Engineer: The target is an endonuclease NucS domain-containing protein from Deinococcus, possibly just one domain of it.

Target sequence: MGLYAQDADGNYVVVELKRNNATQEAVHQLSRYVEAMSNTLPITARVRGILAAPGITRPAALSLERAGLEFREMQALPSARVTAAQPTLF

Starting nanobody, numbered sequentially: QVQLQESGGGLVQPGGSLRLSCAASGFAFSLLSMRWYRQAPGEEREFVAFIDSSGSDTNYADSVKGRFTISRDNGKNTLYLQMNSLKPEDTAVYFCVAKNYNRPPSWGQGTQVTVSS

Backbone model:
Amino acid sequence: MGLYAQDADGNYVVVELKRNNATQEAVHQLSRYVEAMSNTLPITARVRGILAAPGITRPAALSLERAGLEFREMQALPSARVTAAQPTLF
Amino acid sequence: QVQLQESGGGLVQPGGSLRLSCAASGFAFSLLSMRWYRQAPGEEREFVAFIDSSGSDTNYADSVKGRFTISRDNGKNTLYLQMNSLKPEDTAVYFCVAKNYNRPPSWGQGTQVTVSS
């Protein structure tokens, strides 16, 4: 499931969060989310897509770059059994 | 850069049919959503039809719904518009338009469709 936000310039940003290393399937899913968002906006609008995960496979990284999408490395979230602080959100 | 070339326009009688094609090159066609727009003399360009990158989602302007069908063949990098039951008000230059979510749209040169009794 993706999240969406706006960056500092007000562009729409679609974020796909993964708990494990991102694969080609995650890139395809993000691509569909950003396309769907873009299709609800004026044709001149720009939508960014960010894949956020602890890591990414090499094939997925190449696919992400070719699609004009971004990767952000994130630390793995604590397990549900951890009683420490809440995970940081985007 | 995406390069787009429309073809298949021409003169047709009211009630007739035409099939437009749009050949794409210079980018991965399967990553692009595609649209048809048209422009009649003295008018602004208007939306006609939309198809997403996979071909599974389509949308049409009300004025053409039920008469026009957009489709694509990602293996041939080609977009199509089947136009049936043509009316004089369909007379226009038809443009194919490619859109990637993070880039400006790319426009073809257009193909003339004339519906005249």

Analyst: All structures and binding effects here are computed, not measured, and may be mistaken.

Engineer: The first mutant is p.Asp52Ser + p.Lys99Arg. The binder's Asp52, in CDR2, sits near the like-charged target Glu35. Lys99, in CDR3, lies against target Ile43 and hydrogen-bonds to the Ile43 and Ala45 backbone.

Analyst: Predicted affinity is about unchanged, so the starting design remains the template, our best so far. Ser52 grazes Glu35, while Arg99 keeps lysine's contacts and reaches the target's Pro42 backbone, without evident benefit.

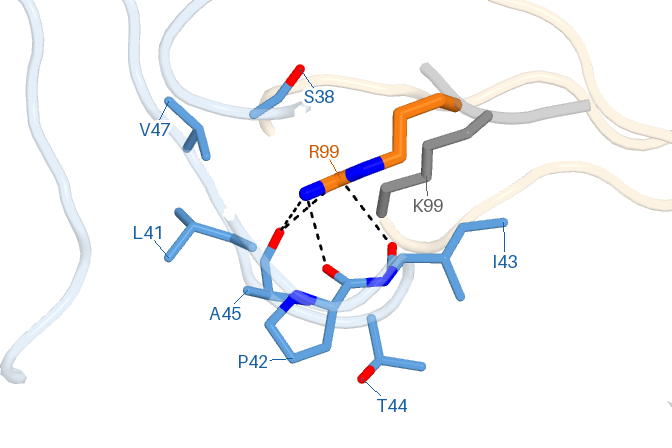
The p.Lys99Arg swap near target Pro42, Ile43 and Ala45, with the old side chain gray, the new orange and target residues blue. Throughout, dashed lines are the polar contacts of just the one model drawn; some don't hold up in repeat predictions, and the text doesn't count them.

Engineer: What about p.Ser33Glu + p.Tyr101Trp? Ser33, in CDR1, brushes target Glu35 and Asn39. Tyr101, in CDR3, rests against target Val34, Ser38 and Leu69 and pairs backbones with Val47.

Analyst: A large predicted loss, with no reliable placement of the binder. Glutamate may repel Glu35, or tryptophan may be too bulky.

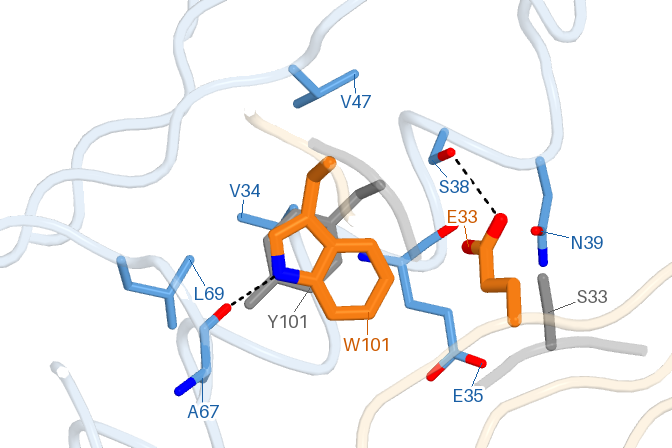
The p.Ser33Glu and p.Tyr101Trp swaps near target Val34, Glu35 and Asn39.

Engineer: And p.Ser33Lys + p.Tyr101His + p.Asn102Thr? Besides those same positions, this changes CDR3's Asn102, which skims target Arg46, Val47 and Gly68.

Analyst: It is far less likely to bind, by the model, and its pose is uncertain. Histidine may be too polar for Val34 and Leu69, though the swaps can't be separated.

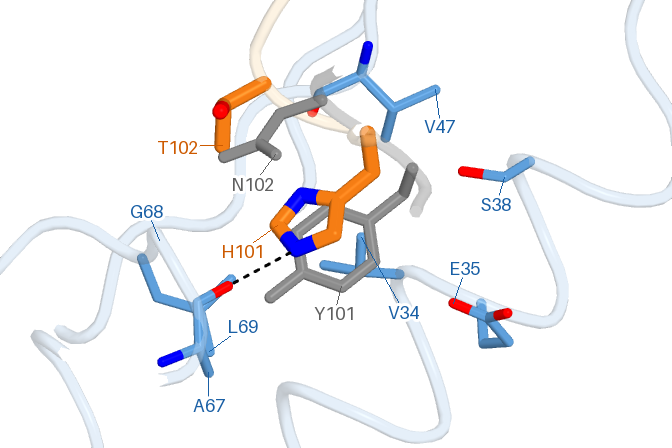
The p.Tyr101His and p.Asn102Thr swaps near target Val34, Val47 and Gly68.

Engineer: Next is p.Phe27Ser + p.Ser30Ala + p.Asp52Asn. In CDR1, Phe27 grazes target Arg66 and Ser30 has no stable contact. Asp52 neighbors target Glu35.

Analyst: The predicted effect is positive, making this the template. Ser27 and Ala30 have no lasting contacts, and Asn52 brushes Glu35 and Asn39. Binder Asn102 gains a backbone hydrogen bond with target Arg46, while binder Arg35 loses its bond to Asn39. Removing charge repulsion might help, but the Ser52 mutant also removed it without a gain.

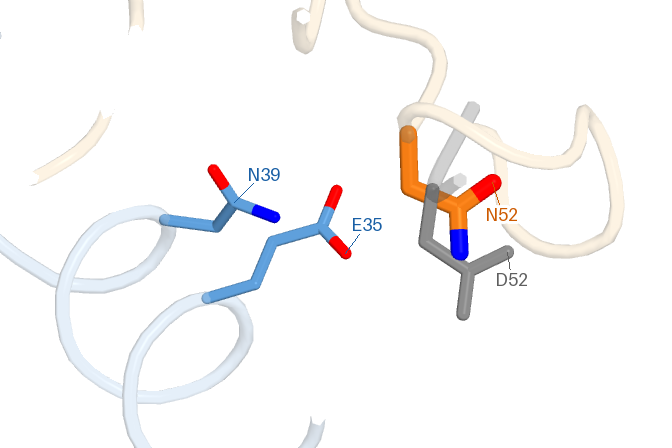
The p.Asp52Asn swap beside target Glu35 and Asn39.

Engineer: How does p.Tyr101Phe fare? Tyr101 now lies against target Val34, Glu35 and Leu69, pairs with Val47 and hydrogen-bonds to Ala67's backbone.

Analyst: Predicted affinity is much lower. The packing and pairing survive, but the Ala67 bond goes with the hydroxyl, and binder Asn102 loses its bonds to target Arg46 and Gly68. That apparently outweighs binder Arg35 and Tyr37 regaining target Asn39 and Ile43.

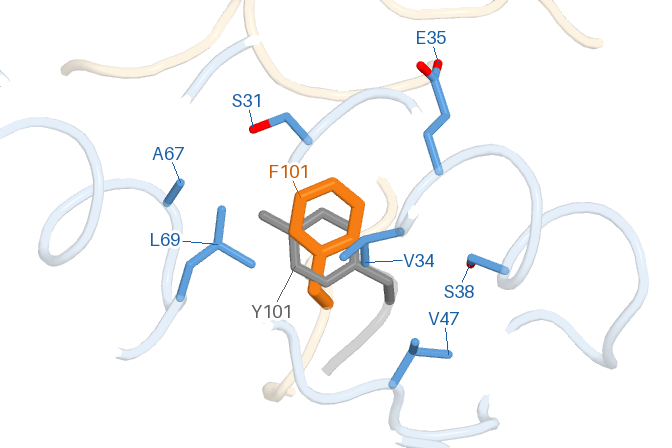
The p.Tyr101Phe swap among target Val34, Ala67 and Leu69.

Engineer: Take p.Lys99Phe + p.Pro104Asn + p.Pro105Tyr, all in CDR3. Lys99 bonds to the target backbone, Pro104 has no steady partner, and Pro105 leans on target Ile43.

Analyst: The predicted effect is strongly negative, and no dependable pose emerges. Phenylalanine can't donate lysine's hydrogen bonds, and replacing the prolines may loosen the loop.

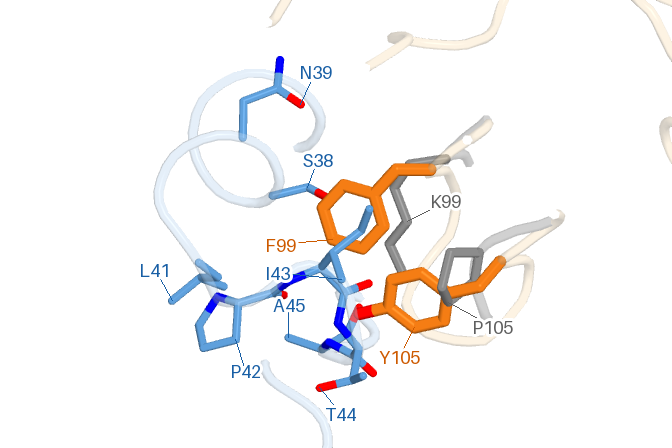
The p.Lys99Phe and p.Pro105Tyr swaps near target Ile43 and Ala45, overlaid on the template's pose.

Engineer: What of p.Tyr101Phe + p.Pro104Tyr? Tyr101 has its packing and its bond to target Ala67, while Pro104 is unengaged.

Analyst: A predicted gain, and both swaps enter the template. Phe101 nestles against target Val34, Val47 and Leu69, and Tyr104 against Thr44 and Arg46, although binder Asn102 loses its Arg46 bond. Since Phe101 alone was a predicted loss, Tyr104 makes the difference, probably by laying its ring along the arginine.

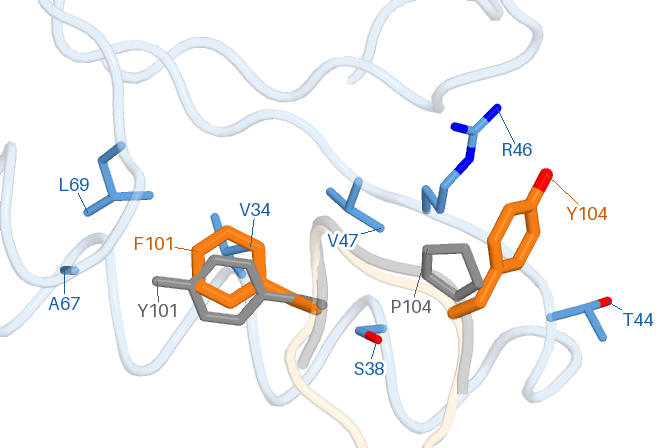
The p.Tyr101Phe and p.Pro104Tyr swaps near target Val34, Thr44, Arg46 and Leu69.

Engineer: Then p.Phe101Met, replacing the ring against target Val34, Val47 and Leu69?

Analyst: By the model, this mutant is much less likely to bind, and it lacks a convincing pose. Methionine is hydrophobic but flexible, and probably can't substitute for a flat ring.

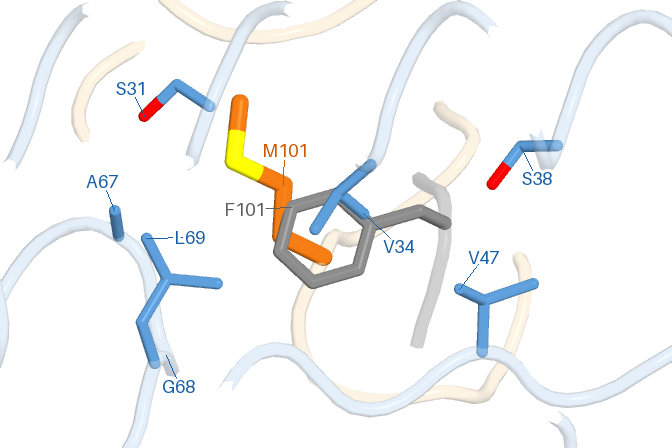
The p.Phe101Met swap among target Val34, Val47 and Leu69.

Engineer: And p.Asn100His, at a CDR3 position with no persistent target contact?

Analyst: Predicted affinity is higher, so His100 joins the template. It hydrogen-bonds to the target's Ala67 backbone, and binder Phe101 adds contacts with Glu35 and Gly68. Histidine seems to recover the anchor once supplied by Tyr101.

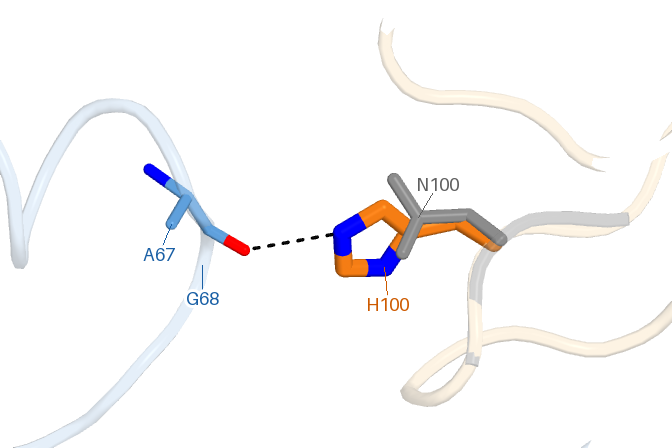
The p.Asn100His swap beside target Ala67 and Gly68.

Engineer: Consider p.Arg35Ser + p.Lys99Ile. Binder Arg35, in CDR1, bonds to target Asn39, and Lys99 to the Ile43 and Ala45 backbone. Both flank Ile43.

Analyst: The predicted loss is large, with the binder's position unresolved. Serine probably falls short of Asn39, and isoleucine's side chain can't hydrogen-bond. Either could be responsible.

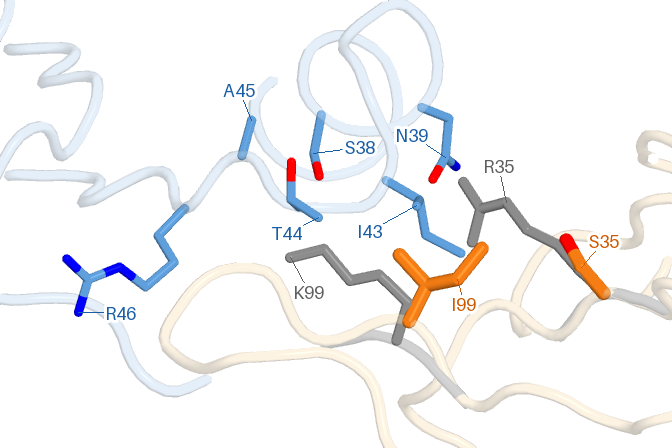
The p.Arg35Ser and p.Lys99Ile swaps near target Asn39, Ile43 and Ala45, overlaid on the template's pose.

Engineer: In CDR2, what about p.Asn52Gln + p.Ser53Ile? Asn52 brushes target Glu35 and Asn39, and Ser53 bonds to Glu35 through backbone and side chain.

Analyst: Predicted affinity falls sharply. Gln52 only grazes Asn39, and Ile53 only Glu35. Binder Ser33 also loses a bond to Asn39, and Phe101 its Glu35 contact. Losing serine's grip on the carboxylate is a plausible cause.

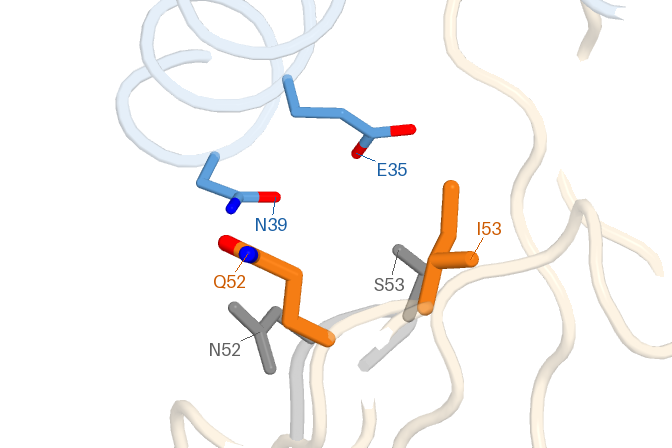
The p.Asn52Gln and p.Ser53Ile swaps beside target Glu35 and Asn39.

Engineer: What does p.Phe101Asp do? The ring contacts target Val34, Glu35, Val47, Gly68 and Leu69.

Analyst: Its predicted effect is heavily negative, with no trustworthy pose. Aspartate would put a charge into a largely nonpolar patch beside acidic Glu35.

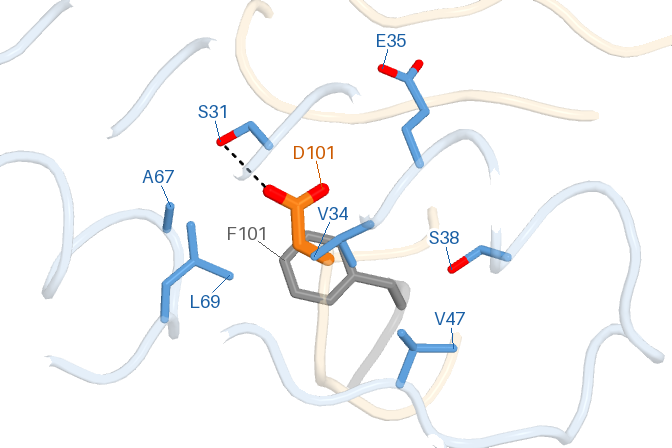
The p.Phe101Asp swap among target Val34, Glu35 and Leu69.

Engineer: And p.Pro105Lys, where proline rests on target Ile43?

Analyst: That mutant is far less likely to bind, by the model, which can't place it with confidence. Proline probably supplies both a nonpolar contact and loop rigidity.

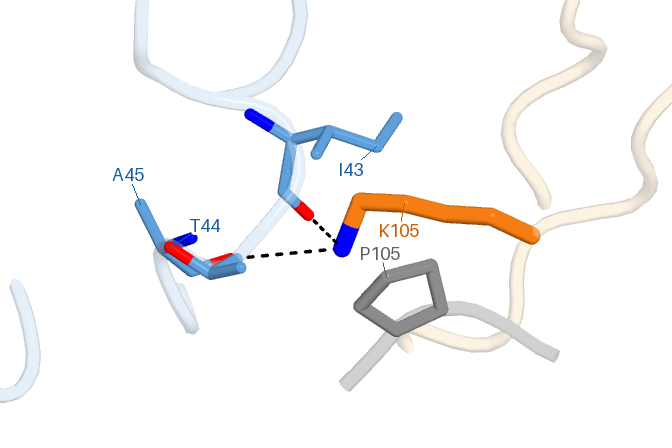
The p.Pro105Lys swap beside target Ile43.

Engineer: Now p.Ser33Phe + p.Phe101Asn + p.Tyr104Pro. Ser33 bonds to target Asn39, Phe101 covers the Val34 patch, and Tyr104 lies along Arg46 and bonds to it.

Analyst: A large predicted loss, without a settled pose. Both CDR3 rings go, and Phe33 may crowd Asn39, so no single swap takes the blame.

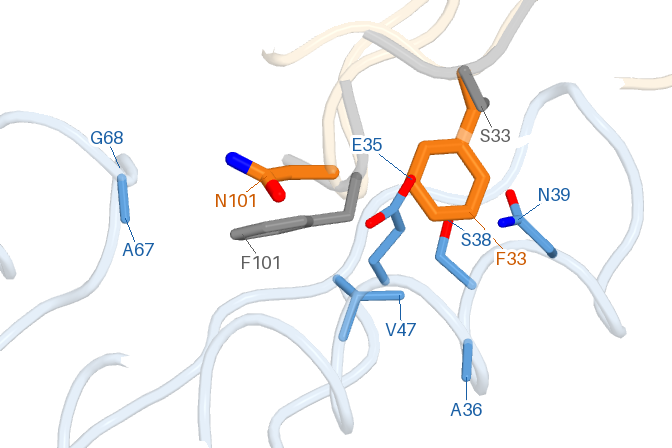
The p.Ser33Phe and p.Phe101Asn swaps near target Glu35, Asn39 and Val47, overlaid on the template's pose.

Engineer: How about p.Phe101Leu, at the ring against target Val34, Val47 and Leu69?

Analyst: Predicted affinity is far lower, and the binding geometry is unclear. As with methionine, hydrophobicity alone seems insufficient.

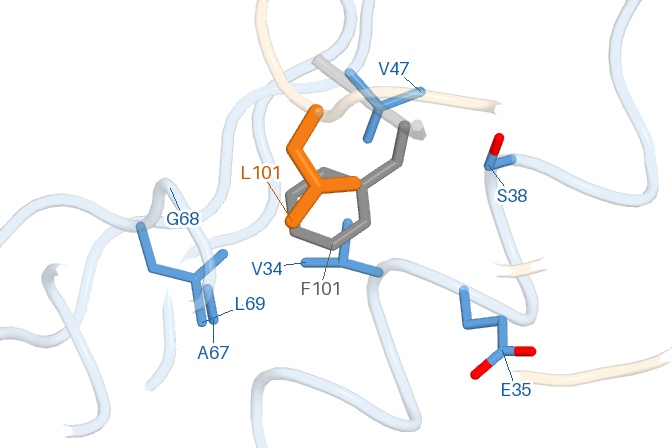
The p.Phe101Leu swap among target Val34, Val47 and Leu69.

Engineer: In CDR1, Leu31 just reaches target Arg66. What happens with p.Leu31Gln?

Analyst: The predicted effect is roughly neutral, so the template stands. Gln31 bonds to Arg66's backbone, perhaps merely replacing a bond to water.

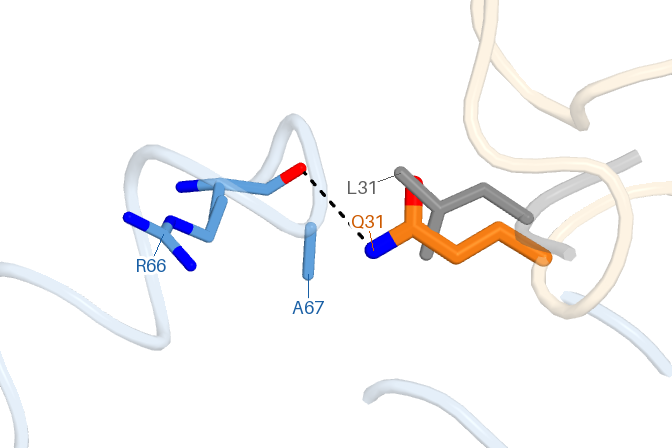
The p.Leu31Gln swap beside target Arg66 and Ala67.

Engineer: And p.Leu31Phe + p.Asn102Ala? Leu31 grazes target Arg66, and Asn102 bonds to target Gly68's backbone.

Analyst: This mutant is more likely to bind, by the model, and becomes the template. Phe31 settles against Arg66 and Ala67, while Ala102 skims Arg46, Val47 and Gly68. Binder His100 gains contact with Gly68, and framework Tyr37 loses target Ile43. Closer packing may outweigh the lost bond, but neither swap is isolated.

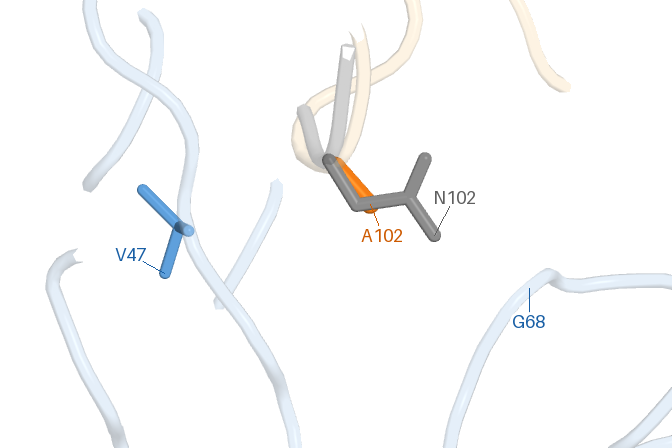
The p.Asn102Ala swap beside target Val47 and Gly68.

Engineer: What about p.Phe50Ile + p.Phe101Leu + p.Tyr104Phe? Phe50, in CDR2, meets target Asn39, Phe101 covers the Val34 patch, and Tyr104 holds Arg46.

Analyst: The predicted effect is strongly negative. Ile50 still meets Asn39, but Leu101 keeps only Val34 and Leu69, and Phe104 scarcely reaches Arg46. Binder Phe31, Arg35 and Lys99 also lose interactions, despite gains at Ser33, Tyr37 and Val97. Leu101 is a likely contributor, given its predicted loss alone.

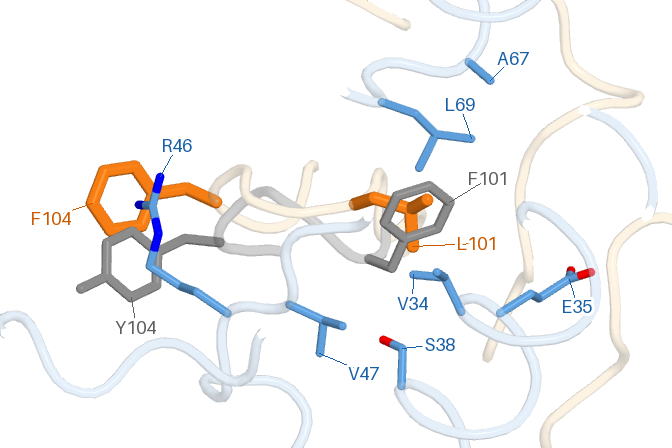
The p.Phe101Leu and p.Tyr104Phe swaps near target Val34, Arg46 and Leu69.

Engineer: Which design is best overall?

Analyst: The one with p.Phe27Ser + p.Ser30Ala + p.Leu31Phe + p.Asp52Asn + p.Asn100His + p.Tyr101Phe + p.Asn102Ala + p.Pro104Tyr. Its predicted affinity is far higher than at the start, and its modelled interface is confident.

Final sequence: QVQLQESGGGLVQPGGSLRLSCAASGSAFAFLSMRWYRQAPGEEREFVAFINSSGSDTNYADSVKGRFTISRDNGKNTLYLQMNSLKPEDTAVYFCVAKHFARYPSWGQGTQVTVSS

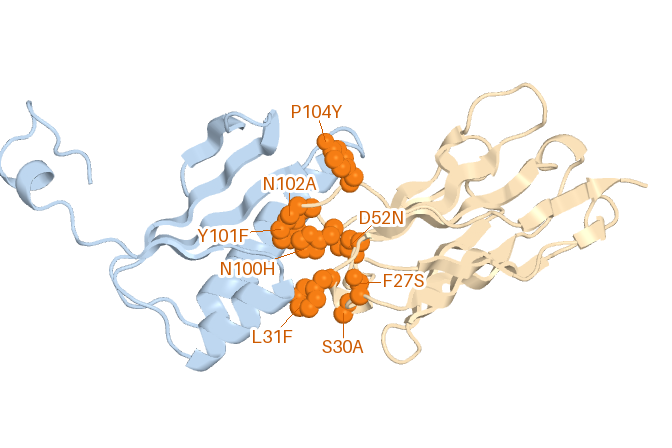
The final complex, target pale blue and binder pale orange, with changed side chains as orange spheres.

Engineer: So what does this target want from a binder?

Analyst: The predictions favor a phenyl ring at binder position 101, against target Val34 and Leu69, with its backbone paired to Val47. Phenylalanine works there when supported by Tyr104 along target Arg46, and His100 adds a bond to Ala67. Around target Ile43, they favor compact Pro105 and a long, basic hydrogen-bond donor at 99. Binder Ser33, Arg35 and Phe50 meet target Asn39, Ser53 bonds to Glu35, and Phe31 covers Arg66 and Ala67, though their individual contributions are less certain.

They disfavor aliphatic or acidic residues at 101 and lysine at 105. On evidence from combined swaps only, they also argue against large or charged residues at 33 and nonpolar ones at 53 or 99.